Researcher: Which surface of the target is the binder to cover?

Modeller: A largely helical stretch near the start of the chain of LolB, an outer-membrane lipoprotein from Xylella fastidiosa. Every structure and every effect on binding here is computed, not measured.

Researcher: The target sequence is: CSSSGGRRASVPVMVDATAQVVEQARQTWLQEHPNWGFHGRAAISQGRDGGSVRVEWEQHGRGYRIVLSAPMSRQSWVLSGSSSGPARLEGVGGWVRVGEVAEQVLFEATGWQVPMGLLPDWVRGRNSGGGDVQLDAEGRPHRVYQRGWQLRFLDWFPSSVGRPVLPRQIEASRGSARIRLIVDQWDELIP

The starting design, a 78-residue minibinder, is: MDIERYKVNIDAVEHDDDKGIFIAPVKFIAKENPEDDRYFMAIVRADGSVELEEGTKEEFEKKVKEIKERKKKKEEEQ

The two are predicted to dock like this:
């Protein structure tokens, strides 16, 4: 009817609604794509002590394989496992450590405080429901507070066909522990 | 529109991985008068552009139900 047409005029983009739609759609995409990977770099520090590693991360559902390499010290590690099983860390020279908690296994081998229970969600900006999330003006996660850690999203890759906006750089901290992760490239996933 | 007079509610989102777009039925809940609630369909495109098109409460509810049914069907096939 003619009277209803005028009352349905399109409304210009509204910032709060747009931000919520963008973020909720991104979260849905992440939930539907549990297989992912990236390569990049991390700077890890505790107080004034610190180190840098290359990171190659492959995630298949709950299973993971993460290669960390520190070329300046000629060290490398392969951390593997699943969220429901033990973690295995293999180092240069073939040594192996196994434990029920990936964070502990990595800490005992490297001295690094890395929140392995949180990072798989954090690196993609996925909301697990266990943290407090603040969005920026463009609808992207800006800060997350969870289990004593503060996560900040410092930069993002733009969206593209078949892929939403994904983090390029994040920084996580708790006390004097700090992790800055730079994603060089999100890897193409095999279904 | 005075966004401070509304609370945004999104119950379901649907996406097309090939095109990088998603569709979300959006409800703007009026804080003072429920007769002022407004309903929109949002389309978010890969280039970051967003379109909002106003619709009716009935269209909103129907679309939410359709999206949830498609997601449930996908989960059962996996």
């Amino acid at each position: 009817c003619s009277s209803s047409g005028g009352r349905r005029a399109s409304v210009p983009v509204m910032v709060d609604a747009t931000a919520q739609v963008v973020e909720q759609a991104r979260q849905t995409w992440l939930q539907e794509h549990p297989n992912w990977g990236f390569h990049g770099r991390a700077a890890i520090s505790q107080g004034r002590d610190g180190g840098s590693v290359r990171v190659e991360w492959e995630q298949h559902g709950r299973g993971y394989r993460i290669v960390l390499s520190a070329p300046m010290s000629r060290q490398s590690w392969v951390l593997s496992g699943s969220s429901s099983g033990p973690a295995r860390l293999e180092g240069v020279g073939g040594w192996v450590r196994v434990g029920e908690v990936a964070e502990q296994v990595l800490f005992e081998a490297t001295g690094w405080q890395v929140p392995m229970g949180l990072l798989p969600d954090w690196v993609r900006g996925r909301n697990s429901g266990g943290g407090d999330v603040q969005l920026d003006a463009e609808g992207r996660p800006h800060r997350v507070y969870q289990r004593g850690w503060q996560l900040r999203f410092l930069d993002w890759f733009p969206s593209s066909v078949g892929r939403p906006v994904l983090p390029r750089q994040i920084e996580a901290s708790r006390g004097s522990a700090r992790i800055r992760l730079i994603v060089d490239q999100w890897d193409e996933l095999i279904p | 529109m005075d966004i401070e007079r509304y609370k945004v509610n999104i119950d379901a989102v649907e996406h097309d991985d090939d095109k990088g777009i998603f569709i979300a039925p959006v409800k703007f809940i009026a804080k003072e008068n429920p007769e002022d609630d407004r309903y929109f369909m949002a389309i978010v495109r890969a280039d970051g552009s967003v379109e909002l098109e106003e619709g009716t409460k009935e269209e909103f509810e129907k679309k939410v139900k359709e999206i949830k049914e498609r997601k449930k069907k996908k989960e059962e096939e996996q």

Each round compares a substitution with the reference, the best design so far. Tighter or looser binding after V8S, in the binder's first strand?

Modeller: The starting design has no reliable placement on LolB, so none of its residues, V8 included, has known contacts. Neither, really, by prediction. The variant with the small, polar serine cannot be placed either.

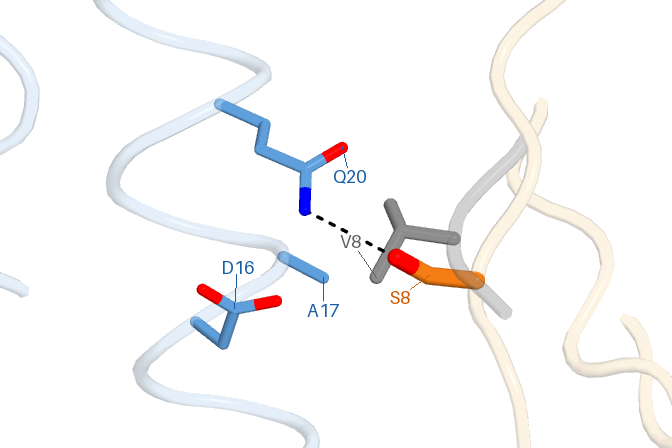
V8S near target D16, A17 and Q20, with the old side chain gray, the new one orange and target residues blue. The close-ups each come from a single predicted structure, whose polar contacts are dashed; the text follows the consensus of the predictions, so the two can differ.

Researcher: Characterise the effect of L52V, in the fifth strand.

Modeller: Neutral: predicted binding is essentially unaltered. Shortening this hydrophobic side chain leaves the binder's position uncertain.

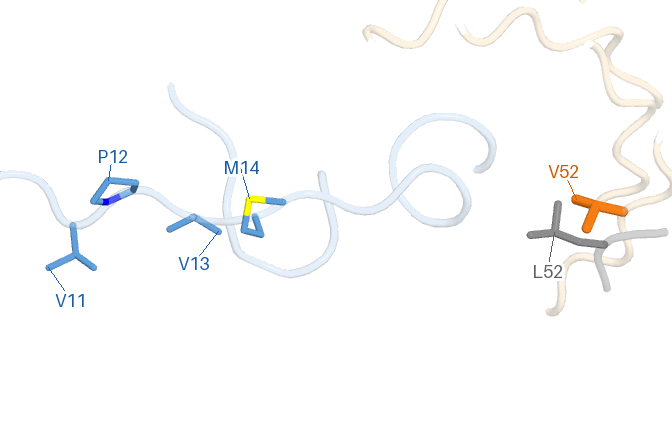
L52V with target V11, P12, V13 and M14.

Researcher: Is the F40I variant, changed in the fourth strand, a weaker or stronger partner?

Modeller: Apparently neither, as modelled. Exchanging the aromatic ring for a branched chain brings no defined interface.

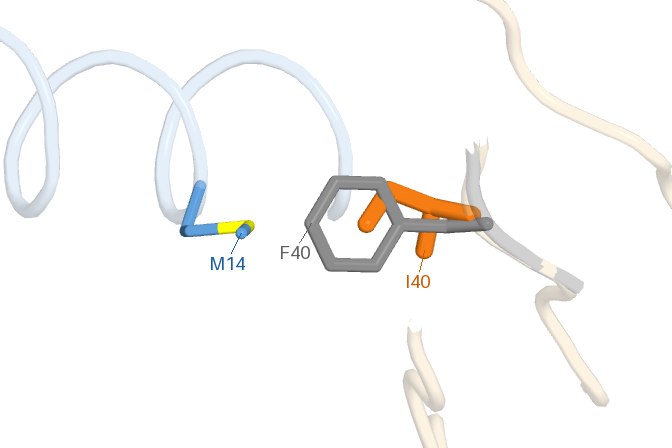
F40I and target M14, with the old binder laid onto the new pose.

Researcher: Tighter or looser after I3L, in a loop near the binder's N-terminus?

Modeller: Predicted binding is about the same. These isomers differ only in branching, and the placement stays unresolved.

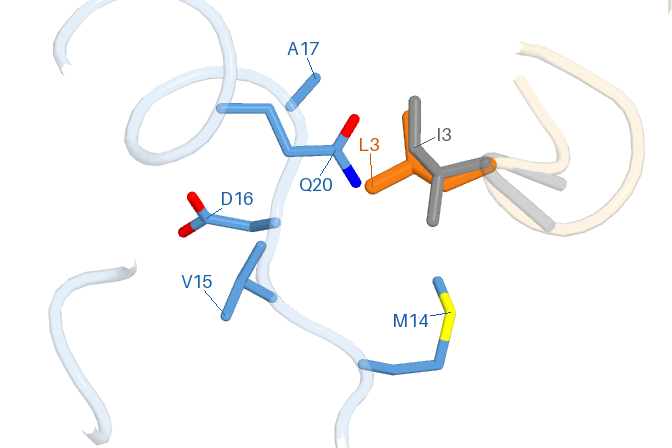
I3L with target M14 to A17 and Q20, the old binder overlaid on the new pose.

Researcher: What is the effect of V8L?

Modeller: Neutral, in the predictions. A larger hydrophobic residue does no more than serine to settle the binder on LolB.

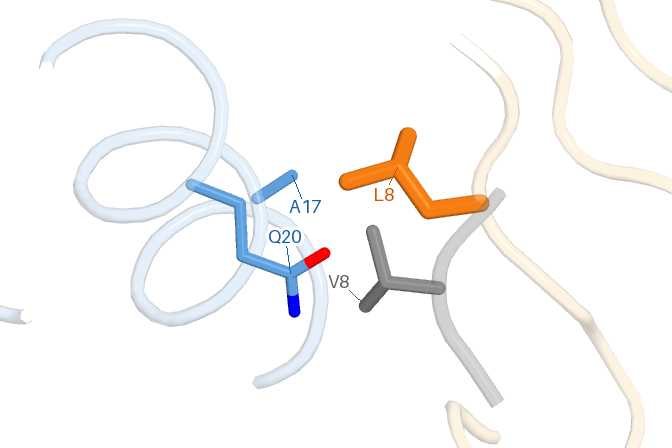
V8L beside target A17 and Q20.

Researcher: Does the loop substitution T56W make a weaker or stronger partner?

Modeller: Weaker, it appears from the modelling. It puts a bulky ring in place of a small polar group, but without a trustworthy pose, contacts cannot explain the loss.

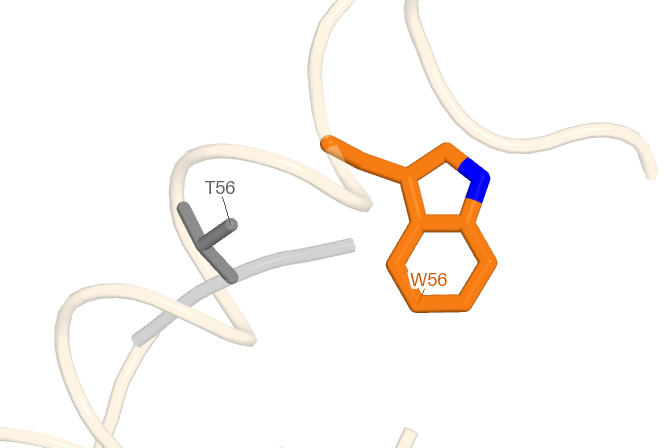
T56W, with the old binder overlaid on the new pose and no target residue close enough to draw.

Researcher: Tighter or looser after H15K, in the second strand?

Modeller: Looser, by prediction. Lysine replaces a compact ring with a flexible, positively charged chain, though what it would meet on LolB is unclear.

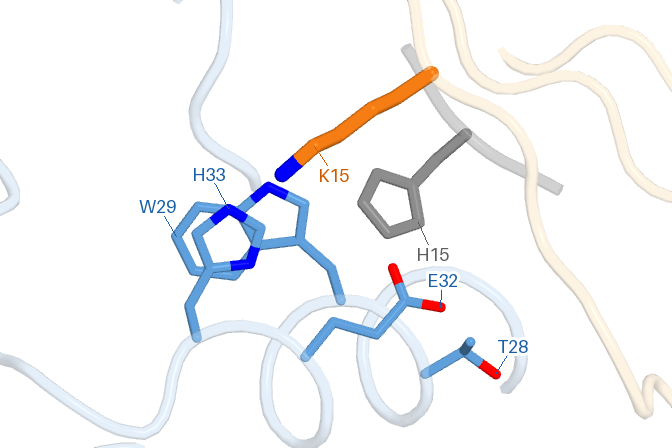
H15K with target T28, W29, E32 and H33.

Researcher: Characterise K74R, in the binder's helix.

Modeller: Neutral: computed binding hardly moves. The positive charge is preserved, and the docking remains doubtful.

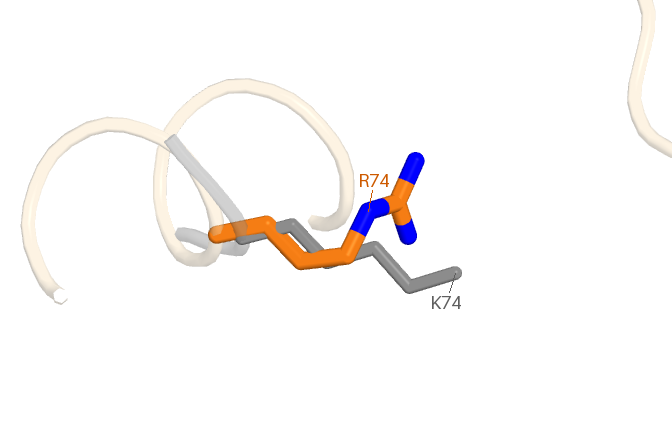
K74R, with the old binder overlaid on the new pose and no target residue within drawing range.

Researcher: Is V8W a weaker or stronger partner?

Modeller: Weaker, the predictions suggest. Since serine and leucine are tolerated here, tryptophan may be too large, but there is no dependable complex to confirm that.

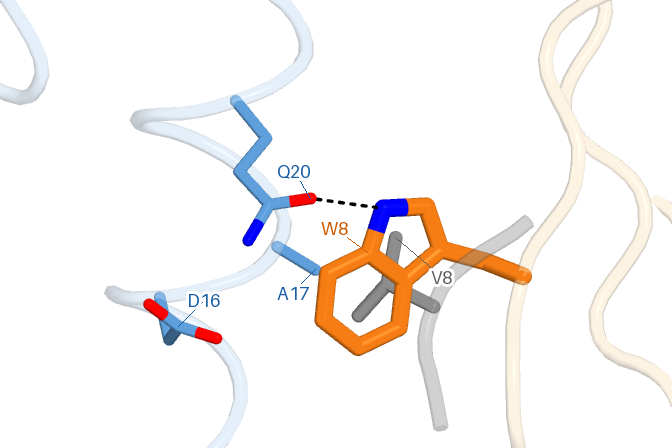
V8W beside target D16, A17 and Q20.

Researcher: Tighter or looser after F22Y, in the third strand?

Modeller: Neither, as computed. The added hydroxyl yields no clear binding mode, and the starting design is still the reference.

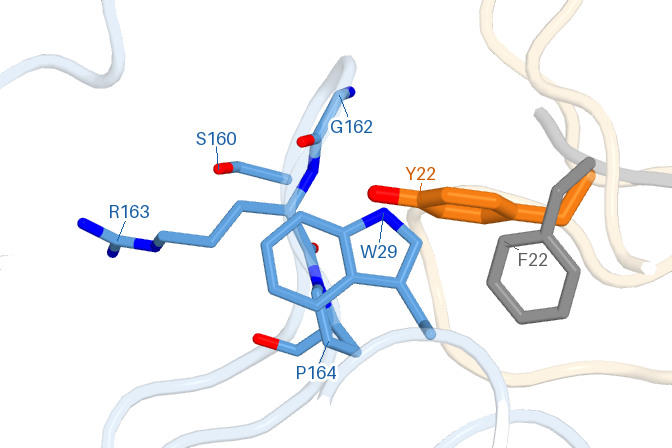
F22Y with target W29, S160 and G162 to P164, the old binder overlaid on the new pose.

Researcher: Characterise the effect of D17E, in a binder loop.

Modeller: Binder D17 has no assignable contacts. The effect is strongly favourable: predicted binding improves greatly, and this becomes the reference. The binder now takes a credible pose, with its strands against the target helix.

Oddly, its E17 lies close to target E32, and two negative charges should repel. Glutamate's extra methylene might let the loop sit differently, but the contacts do not explain the gain.

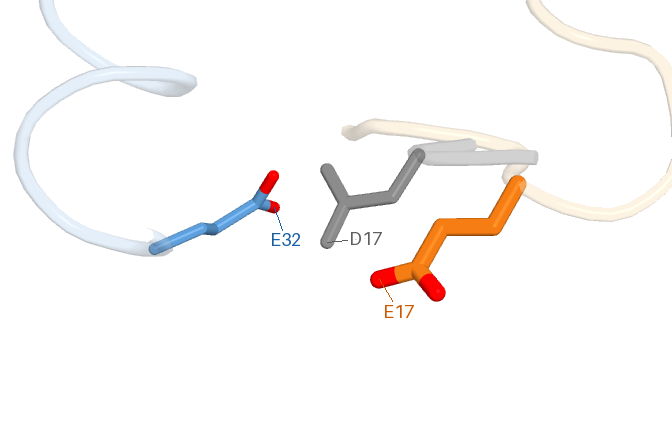
D17E and target E32, with the old binder overlaid on the new pose.

Researcher: Is H15N, added to that reference, a weaker or stronger partner?

Modeller: Binder H15 rests against target E32 and hydrogen-bonds to it. The variant is predicted to be far weaker, and its placement becomes uncertain. Asparagine can also form hydrogen bonds, but may lack the reach or the ring surface needed. Lysine's loss in the starting design likewise hints that histidine's shape matters.

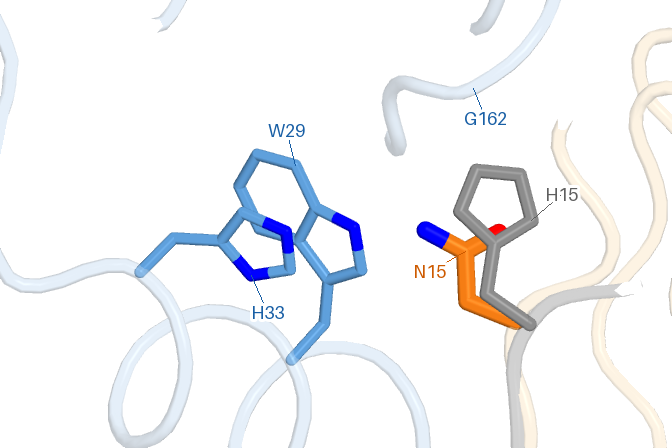
H15N with target W29, H33 and G162, the old binder overlaid on the new pose.

Researcher: Tighter or looser after E4S, in the first strand?

Modeller: Binder E4 forms a salt bridge with target R8. Looser, by prediction. Serine finds no lasting partner, and binder F28 loses target M14. Binder M1 now meets target S10, and binder I3 meets target P12 and V13, but these contacts apparently cannot make up for the lost charge pair and packing.

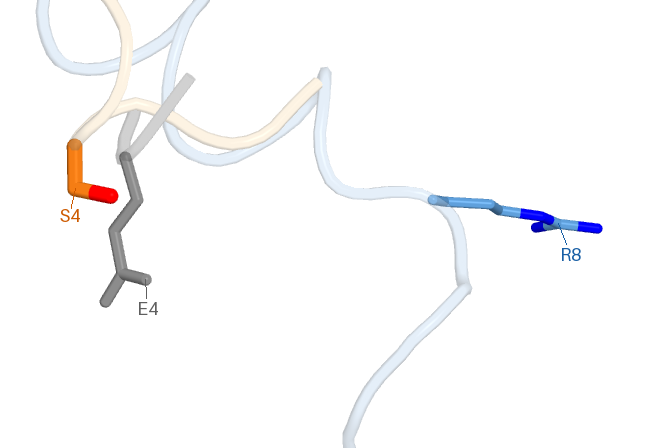
E4S beside target R8.

Researcher: Characterise A24W, in the third strand.

Modeller: Binder A24 just grazes target V21. Strongly unfavourable: modelled binding suffers badly, and the binder no longer has a definite position. Probably the strand lies so close to the helix that a methyl group fits and an indole ring cannot. A light contact need not mean spare room.

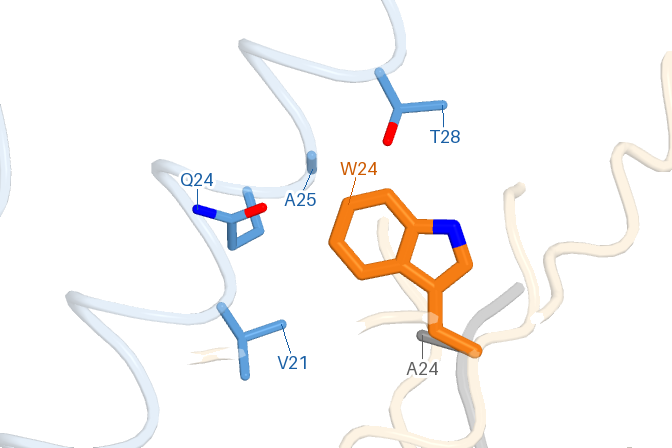
A24W with target V21, Q24, A25 and T28.

Researcher: Is the loop variant I10F a weaker or stronger partner?

Modeller: Binder I10 nestles against target Q20, V21 and Q24. Far weaker, it appears from the predictions, with no convincing pose left. A rigid, flat ring may not fit where the smaller branched chain does. The reference still carries only D17E.

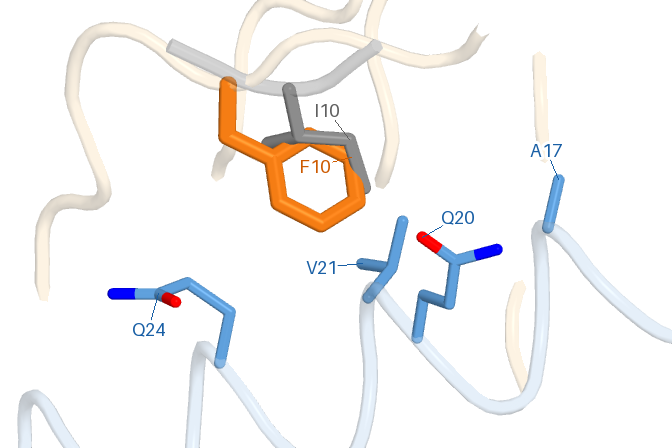
I10F with target A17, Q20, V21 and Q24.

Researcher: Tighter or looser after L52W?

Modeller: From the fifth strand, binder L52 touches target M14. Slightly tighter, as computed, so L52W joins D17E in the reference. Tryptophan keeps that contact, extends across target A17, T18 and V21, and hydrogen-bonds to T18.

Its broad ring plausibly suits this mostly nonpolar helix face, while offering an NH for hydrogen bonding. Valine, neutral here before there was a defined pose, offers neither feature.

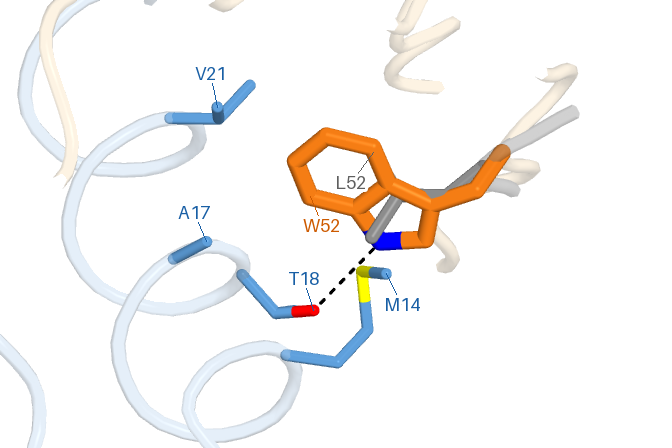
L52W with target M14, A17, T18 and V21.

Researcher: Characterise the effect of F22E.

Modeller: Binder F22, in the third strand, lies against target A25, T28 and W29. Neutral: expected binding is about the same, so the reference keeps phenylalanine. Glutamate touches the same residues, perhaps through its methylenes, which suggests the ring is dispensable.

Elsewhere, binder M1, V13 and H15 gain contacts with target V11, T28 and H33, respectively. Target E32 loses its hydrogen bond with binder H15 but is also relieved of the nearby charge of binder E17, so gains and losses may cancel.

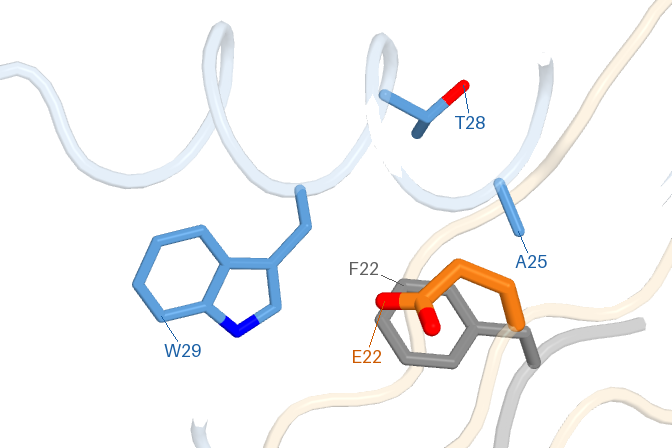
F22E with target A25, T28 and W29.

Researcher: Is the loop variant A46L a weaker or stronger partner?

Modeller: Binder A46 makes no consistent contact with LolB. Stronger, it appears from the modelling, and A46L is carried forward. Leucine reaches target W29 on the helix and G162, R163 and P164 in a neighbouring loop.

The pose also shifts. Binder Y6 now leans on target D16 and A17 and hydrogen-bonds to D16, while binder V8 leaves target A17 and binder I10 leaves target Q20 and V21. Leucine probably helps by covering a patch that alanine is too short to reach, though the rearrangement may contribute.

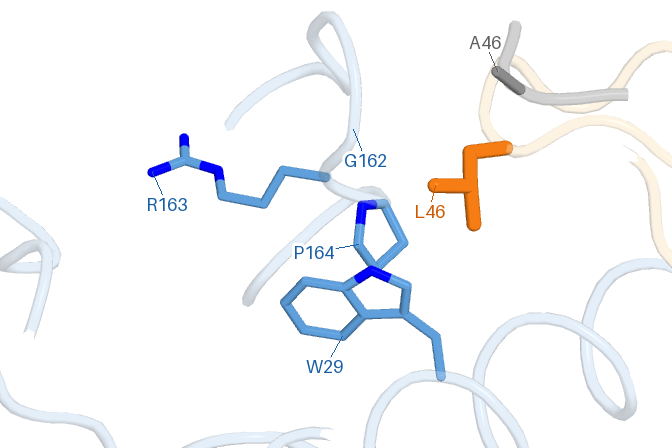
A46L with target W29, G162, R163 and P164, the old binder overlaid on the new pose.

Researcher: Which design is best overall?

Modeller: D17E+L52W+A46L, which has a confidently modelled interface and is predicted to bind far better than the start. Its sequence is: MDIERYKVNIDAVEHDEDKGIFIAPVKFIAKENPEDDRYFMAIVRLDGSVEWEEGTKEEFEKKVKEIKERKKKKEEEQ

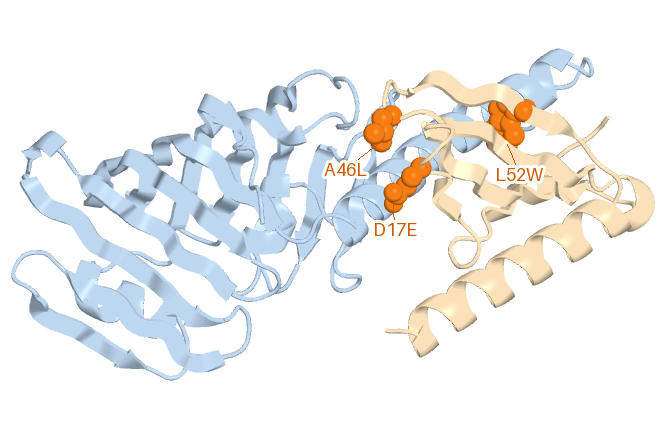
The whole final complex, with the target pale blue, the binder pale orange and the side chains of D17E+L52W+A46L as orange spheres.

Researcher: What does this target want from a binder?

Modeller: The predictions favour a largely hydrophobic sheet laid along the target helix. At its centre, small and medium side chains, binder V8, A24, A42, V44 and V50, surround target V21. Toward one end, aromatic binder Y6, F28 and W52 cover the region around target V13, M14 and A17, with Y6 and W52 adding hydrogen bonds. Toward the other, binder F22 and L46 meet target W29, with leucine also reaching the adjacent loop. Binder position 22 tolerates glutamate too.

Among the binder's polar residues, the predictions favour histidine at 15, facing target E32, and glutamate over aspartate at 17, the largest gain although an unexplained one. They also prefer glutamate to serine at 4, though its salt bridge is not among the final contacts.

They argue against bulky rings at binder positions 10 and 24 and asparagine at 15. With no pose to show why, they also disfavour lysine at 15 and tryptophan at 8 or 56. Extra hydrophobic bulk appears to pay where it reaches more target surface at the edges, while the centre is best kept compact.